User: Here is a 63-residue minibinder for a putative restriction endonuclease domain-containing protein from Ignavibacteriota. How does it sit?

Target: MKVTYQDILALGETNRRIELFDGECIMPAMPTSQHQYIATRLAVYIFNYVEGRGLGKTFGSPVDVYVSETTVLQPDLSYLSNERLFIDDGNKLNGAPDLVIEILSQATEQRDRTFKFREYTRSGAKEYWLVSPDKKEIEVYQNSEKGFEPAALYRRSDTLNTPLFGDIQLKVGLIFE

Starting design: MRRRRSRRSRRELRRFRREAREALDEIAAESKGKGYVRFSENREENKGFFEALRALREVERRQ

Here is the predicted structure of the unmutated complex.
């Protein structure tokens, strides 16, 4: 049985988060405190930059990224530009936001590097960041006509910049403490 | 267009939603902190969730 977004809505309110991967259900475990600490610090940096300049919206998790009736993903962090606010219908994002960030764990990394990588490429993301708590690194991929291509690898001592945000100066080591 | 649900349909929706949610809680408990649970209908321990989900589809279809 392929599970659909309508099937998930039919459940009503639930405390369980379910992602759909081509109709297969994945229910993520509760994230670690380390994961949430990194996520919170990164979100504050991006939110302060984005909201302070009126560039769009920042989302934490969960938020539904609706790719299709059988593929609904929930990134750890995301940014949606003013240009693309129309995909936010108040309940879900109808396509990937401009920036998608996944914070890697042993349980999620394969899907983040394969299925999610492909789906975010095809559904409108401009950049995809893979944050490694273990390595204290950020891998940045940028979308092109060929799909996501490696753009940069930022290590703990580096300062991150991206064309998405112009002059953001994110000191990478600070999100990992 | 607004659709009115019968009293029976509303009770069935509440029942099957509860059954589906309870099944999700049982599936989540079996993960034992593995970081995620992938679940499909071909495993016996997941059968209850997919039965409830099918029942929910049928109630919605009858509207």

Advisor: Binder helix 1 lies against target A10, L11, R16, I18 and M27. The following loop hydrogen-bonds, backbone to backbone, with target C25, M27 and A29, while helix 2 covers the target's N-terminal stretch from M1 to L11. All structures and binding effects here are computed, not measured.

User: The first mutant has I27V and L56A. Binder I27 touches target M27, and binder L56 touches target A10 and L11. What happens?

Advisor: Predicted affinity holds about steady, and the starting design remains the current lead. Neither shorter side chain keeps a stable contact, suggesting that these contacts are dispensable or offset by small adjustments along helix 1.

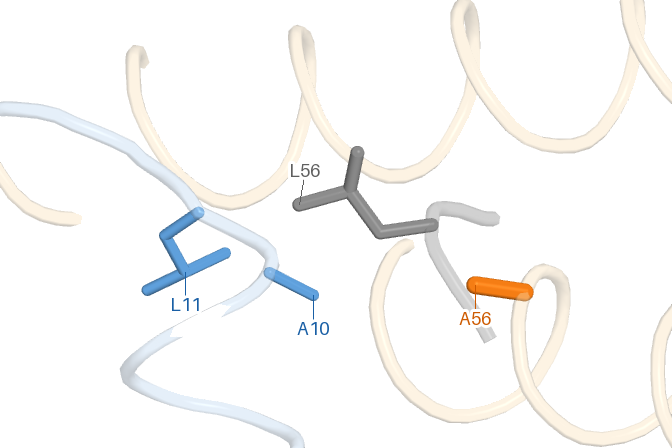
L56A beside target A10 and L11, with the old side chain gray, the new one orange and target residues blue. The close-ups each come from a single predicted structure, whose polar contacts are dashed; a bond that most other predictions lack is treated as absent in the text.

User: What about R54Y with R57E? Both arginines touch target M1, and R57 also bonds to target K2's backbone and forms a salt bridge with target D7.

Advisor: The modelled interface deteriorates sharply, and the binder has no reliable placement. Glutamate would probably repel target D7, though the tyrosine may contribute too.

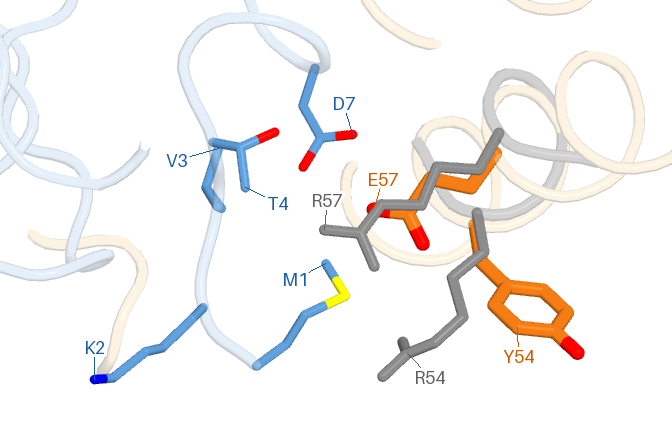
R57E and R54Y with target M1, K2 and D7.

User: And Y36L with L53V? Loop residue Y36 rests on target I26, A107 and R111; L53, in helix 2, meets target M1, V3, D7 and L11.

Advisor: Predicted binding is essentially unchanged, so neither is kept. L36 reaches target I26, P28, A107 and T108, while V53 retains M1 and D7. Apparently neither position needs its original bulk.

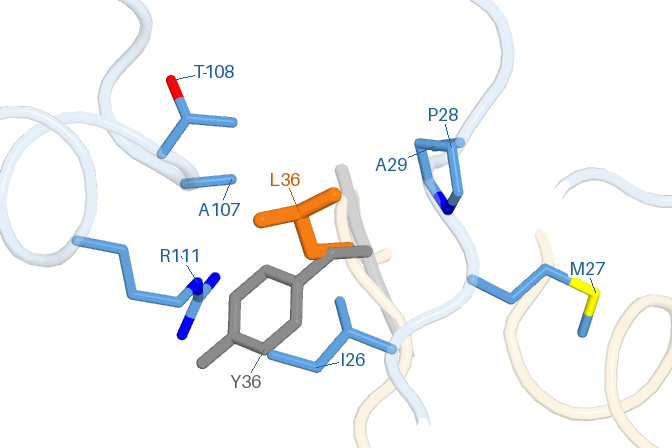
Y36L with target I26, P28, A107, T108 and R111.

User: Suppose Y36F comes with L24M, where the leucine lies against target R16, I18 and M27?

Advisor: The modelled interface is about as good as before, leaving the current lead in place. M24 trades target M27 for L11. F36 keeps the tyrosine's partners, so the hydroxyl seems to add little.

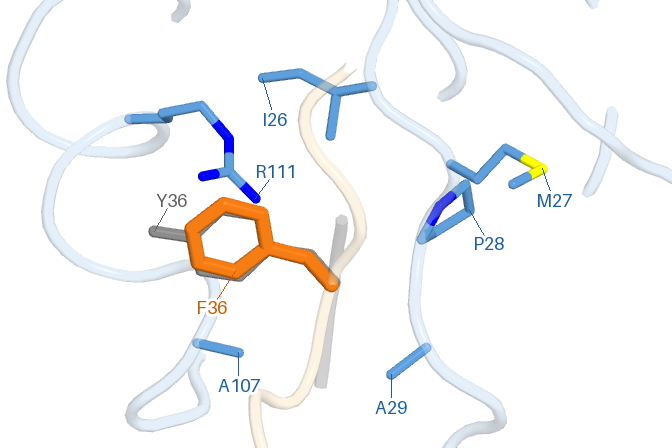
Y36F with target I26, A107 and R111.

User: How about R17Q and Y36A? R17, in helix 1, bonds to target A10's backbone and touches target L11, and Y36 still rests on target I26, A107 and R111.

Advisor: This mutant is predicted to bind more tightly and becomes the current lead. Q17 preserves both interactions without the charge, and A36 touches only target P28. A small side chain may let the loop settle better, but either mutation could be responsible.

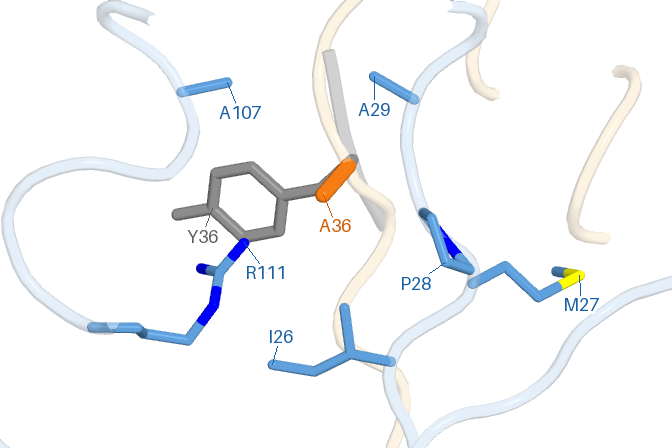
Y36A with target I26, P28, A107 and R111.

User: Now R21L with A36Y? Binder R21 bonds to the backbone of target L11 and E13 and touches T14; A36 has just target P28.

Advisor: Predicted affinity falls, so both are dropped. L21 touches target L11 and T14, but its side chain cannot hydrogen-bond. Y36 regains its former partners. The lost bonds, the restored bulk or both may be the cost.

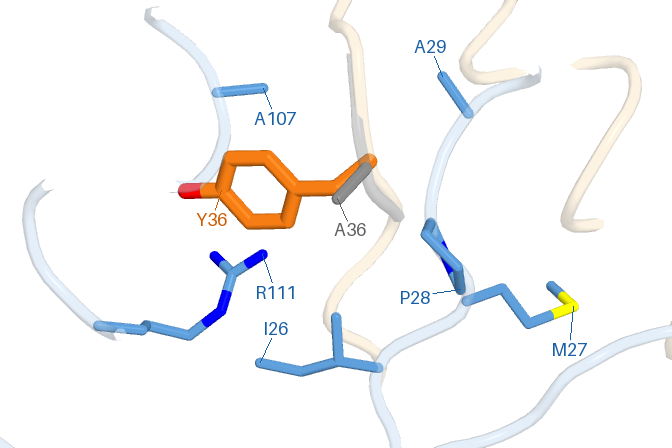
A36Y with target I26, P28, A107 and R111.

User: What do L53F and L56S do? In the current lead, L53 contacts target M1, V3 and D7, and L56 contacts target L11.

Advisor: The mutant is predicted to bind far more weakly, with no dependable pose. Since alanine is tolerated at 56, lost size there is an unlikely explanation. Phenylalanine may crowd the target, or polar serine may suit the helix and nearby target L11 poorly.

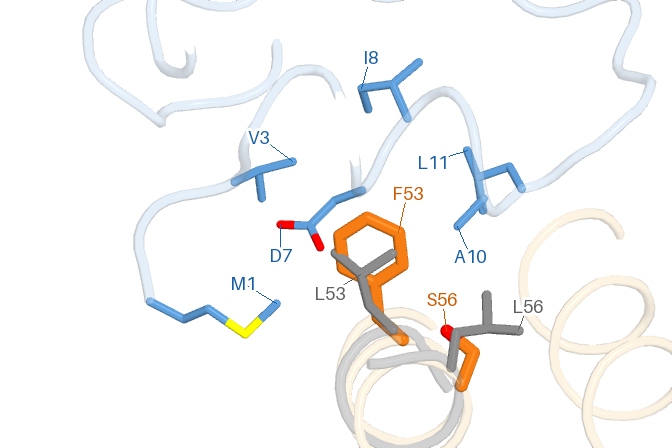
L53F and L56S with target M1, V3, D7 and L11.

User: Take A36F and R38F in the loop. A36 touches target P28; R38 forms a salt bridge with target E24, lies on I26 and sits near the like-charged R111.

Advisor: Predicted affinity falls steeply, and the binder's position becomes uncertain. Phenylalanine at 36 is tolerated in the starting design, which casts more suspicion on R38F and the salt bridge it removes.

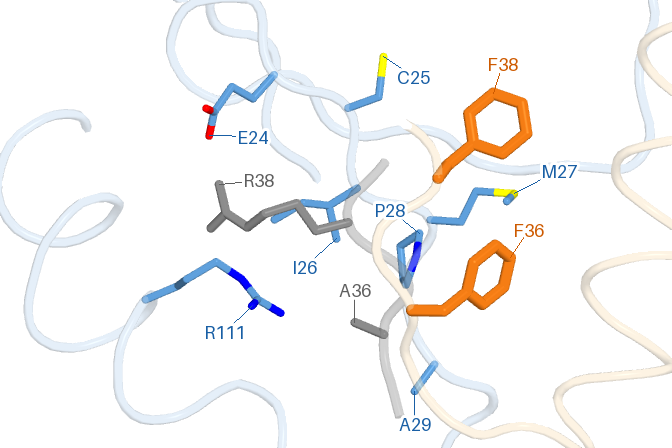
A36F and R38F overlaid on the earlier pose, with target E24, I26, P28 and R111.

User: And F50Q with L56F? Binder F50 covers target M1 and V3, while L56 meets target L11.

Advisor: The modelled interface deteriorates badly, leaving no trustworthy arrangement. Glutamine is plausibly a poor cover for that hydrophobic patch, and a ring at 56 may be too large.

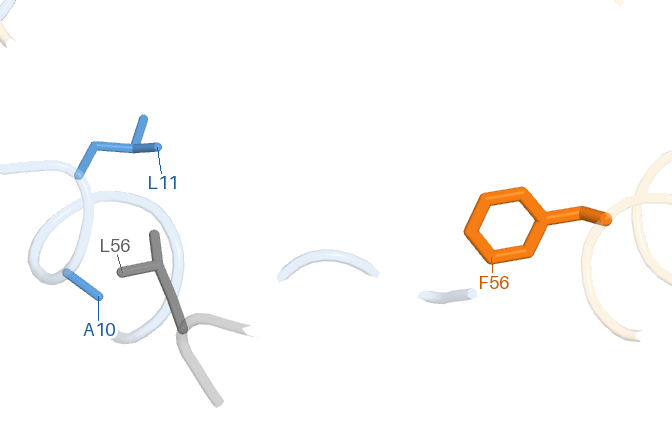
L56F overlaid on the earlier pose, with target A10 and L11.

User: What about D25E and A36V? Binder D25 forms a salt bridge with target R16, and A36 touches target P28.

Advisor: Weaker binding is predicted, so the current lead stands. E25 keeps the bridge and also packs against target R16, while V36 reaches target I26, A107 and R111. The contacts don't explain the decline, though extra bulk at 36 may matter.

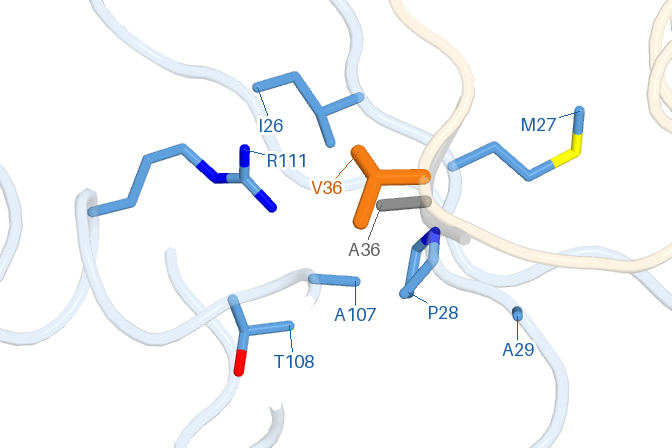
A36V with target I26, P28, A107 and R111.

User: Next is F39L with L53V. Loop residue F39 pairs with target C25's backbone and touches C25 and M27; L53 contacts target M1, V3 and D7.

Advisor: Predicted affinity rises, making this the current lead. L39 keeps the backbone bond and packing with target C25 but loses M27. V53 touches only target D7, which binder R57 now packs against too. Smaller hydrophobic residues may fit more comfortably, though the credit cannot be divided.

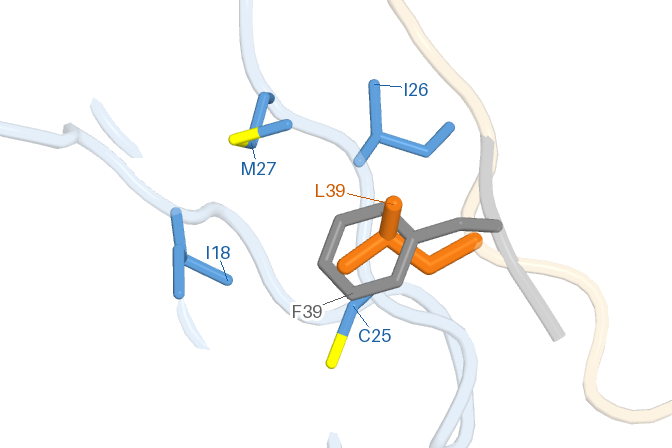
F39L with target C25 and M27.

User: How do E41D and F49D fare? Binder E41 touches target M1 and bonds to its backbone; F49, in helix 2, lies against target L11 and C25.

Advisor: The modelled interface deteriorates severely, and no convincing pose emerges. Aspartate at 49 would put a charge against a hydrophobic surface, and the shorter acid at 41 might not reach target M1.

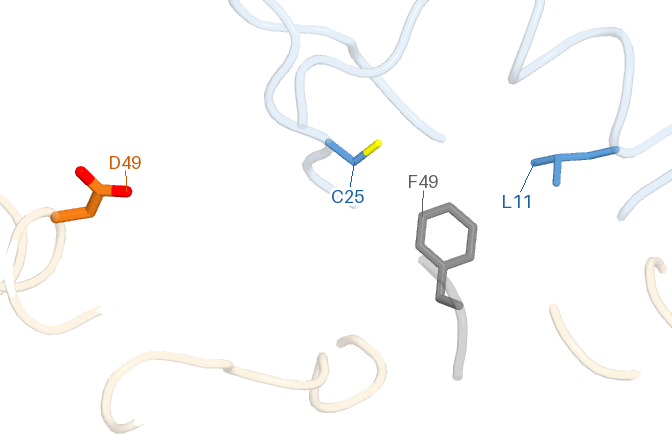
F49D overlaid on the earlier pose, with target L11 and C25.

User: What if F49D, at that same patch, is paired with R54G, where the arginine touches target M1?

Advisor: Much weaker binding is predicted, again without a reliable placement. The shared F49D is the natural suspect, although glycine could also destabilize helix 2.

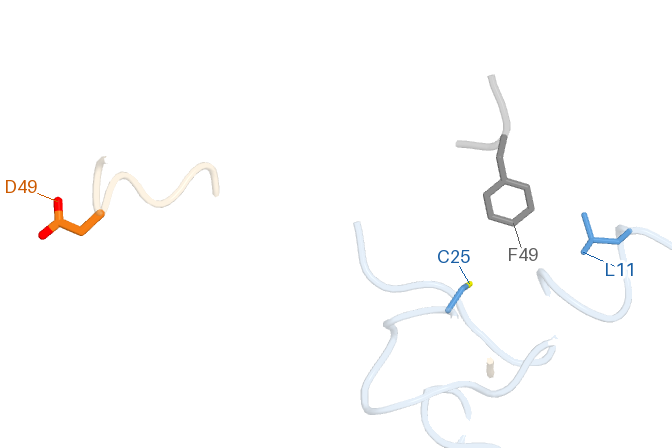
F49D superimposed on the earlier pose, beside target L11 and C25.

User: And R54Q with R57E? Both arginines touch target M1, and R57 also holds target K2's backbone and D7.

Advisor: Predicted affinity falls a long way. The binder shifts, with Q54 still touching target M1 and E57 against the like-charged target D7. Both mutants containing R57E suffer, consistent with repulsion replacing a salt bridge, though both also change position 54.

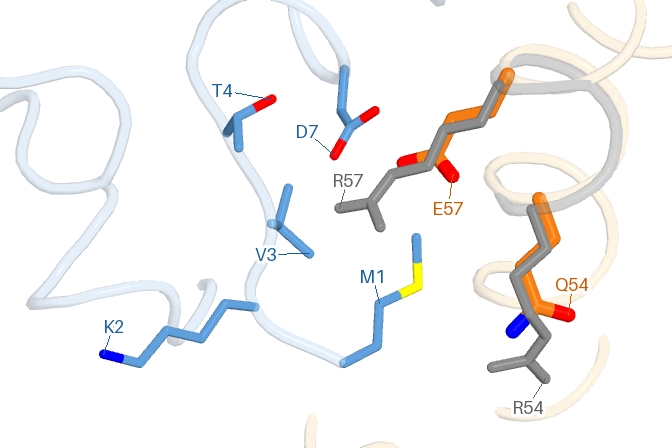
R57E and R54Q with target M1, K2 and D7.

User: What of E26H and A36L? E26, in helix 1, has no stable target contact, and A36 touches target P28.

Advisor: The modelled interface deteriorates, so neither carries forward. H26 makes no stable contact either, while L36 reaches target I26, A107 and T108. Every enlargement of A36 accompanies a decline, suggesting that small is preferred, though each comes with a second mutation.

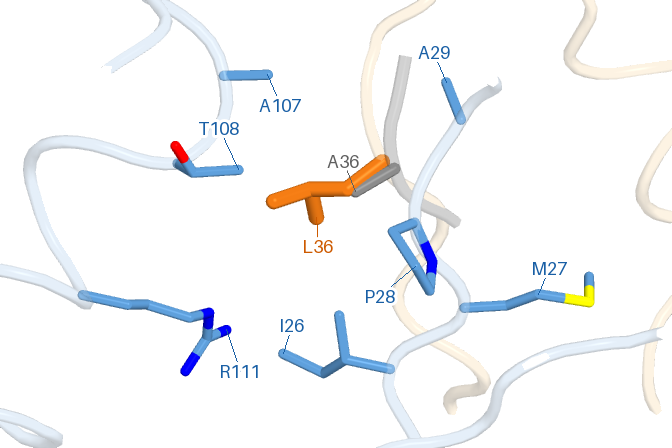
A36L with target I26, P28, A107 and T108.

User: Consider R2K, near the binder's N-terminus, and N46H, in helix 2. Neither original residue steadily touches the target.

Advisor: The modelled interface improves, and this mutant becomes the current lead. Neither new residue steadily touches the target, and binder R38 loses some packing on target E24. The contacts don't account for the gain.

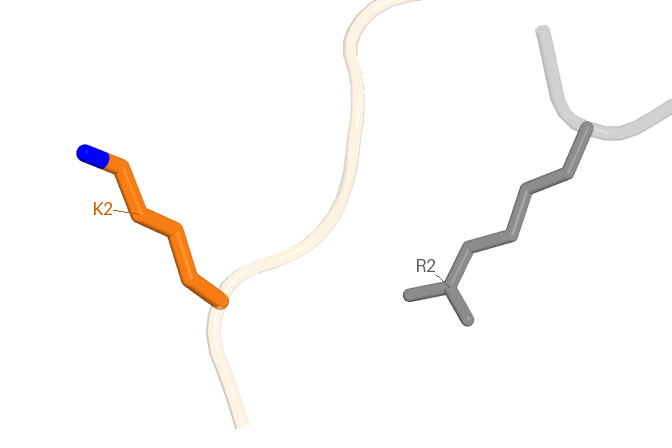
R2K, with the old binder overlaid on the new pose and no target residue close enough to draw.

User: What about E41A and F49Y? Binder E41 touches and hydrogen-bonds to target M1, and F49 rests on target L11.

Advisor: The mutant is predicted to bind much more weakly and is set aside. A41 has no stable contact, and Y49 meets target C25 instead of L11. The missing hydrogen bond or a hydroxyl in hydrophobic surroundings could be responsible.

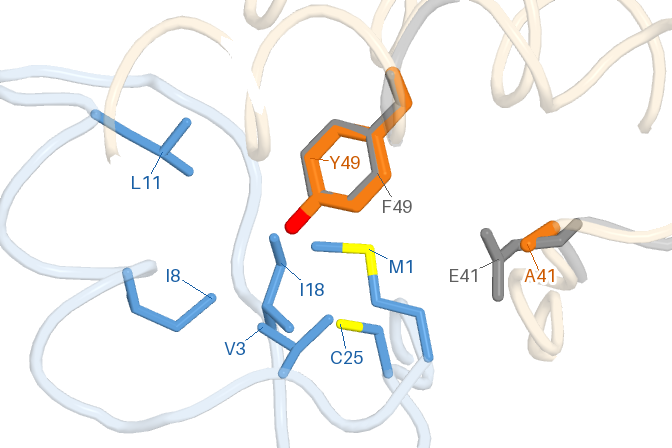
F49Y and E41A with target M1, L11 and C25.

User: Which design is best overall?

Advisor: The one carrying R2K, R17Q, Y36A, F39L, N46H and L53V. Its interface is confidently modelled, and its predicted affinity is far above that of the starting design.

Final design: MKRRRSRRSRRELRRFQREAREALDEIAAESKGKGAVRLSENREEHKGFFEAVRALREVERRQ

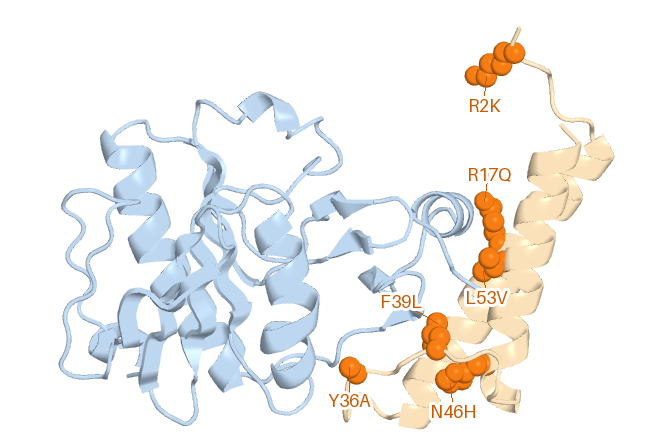
The final complex, with the target pale blue, the binder pale orange and side chains that differ from the start as orange spheres.

User: So what does this target want from a binder?

Advisor: The predictions favor a loop whose positions 37 and 39 pair with the backbone of target M27 and C25, flanked by hydrophobic packing: binder L24 on target I18 and M27, F49 on target L11, and F50 on target M1 and V3. They favor complementary charges, with binder R57 facing target D7, R38 facing target E24 and D25 facing target R16, plus hydrogen bonds from binder Q17 and E41 to the target's backbone.

Modest side chains do well in the models: alanine at binder position 36, leucine at 39 and valine at 53. The predictions argue against an acid at 49 or 57, a polar residue at 50, shortening E41, and rings at 38, 53 or 56. Because the mutations all come in pairs, each single-position preference remains an inference.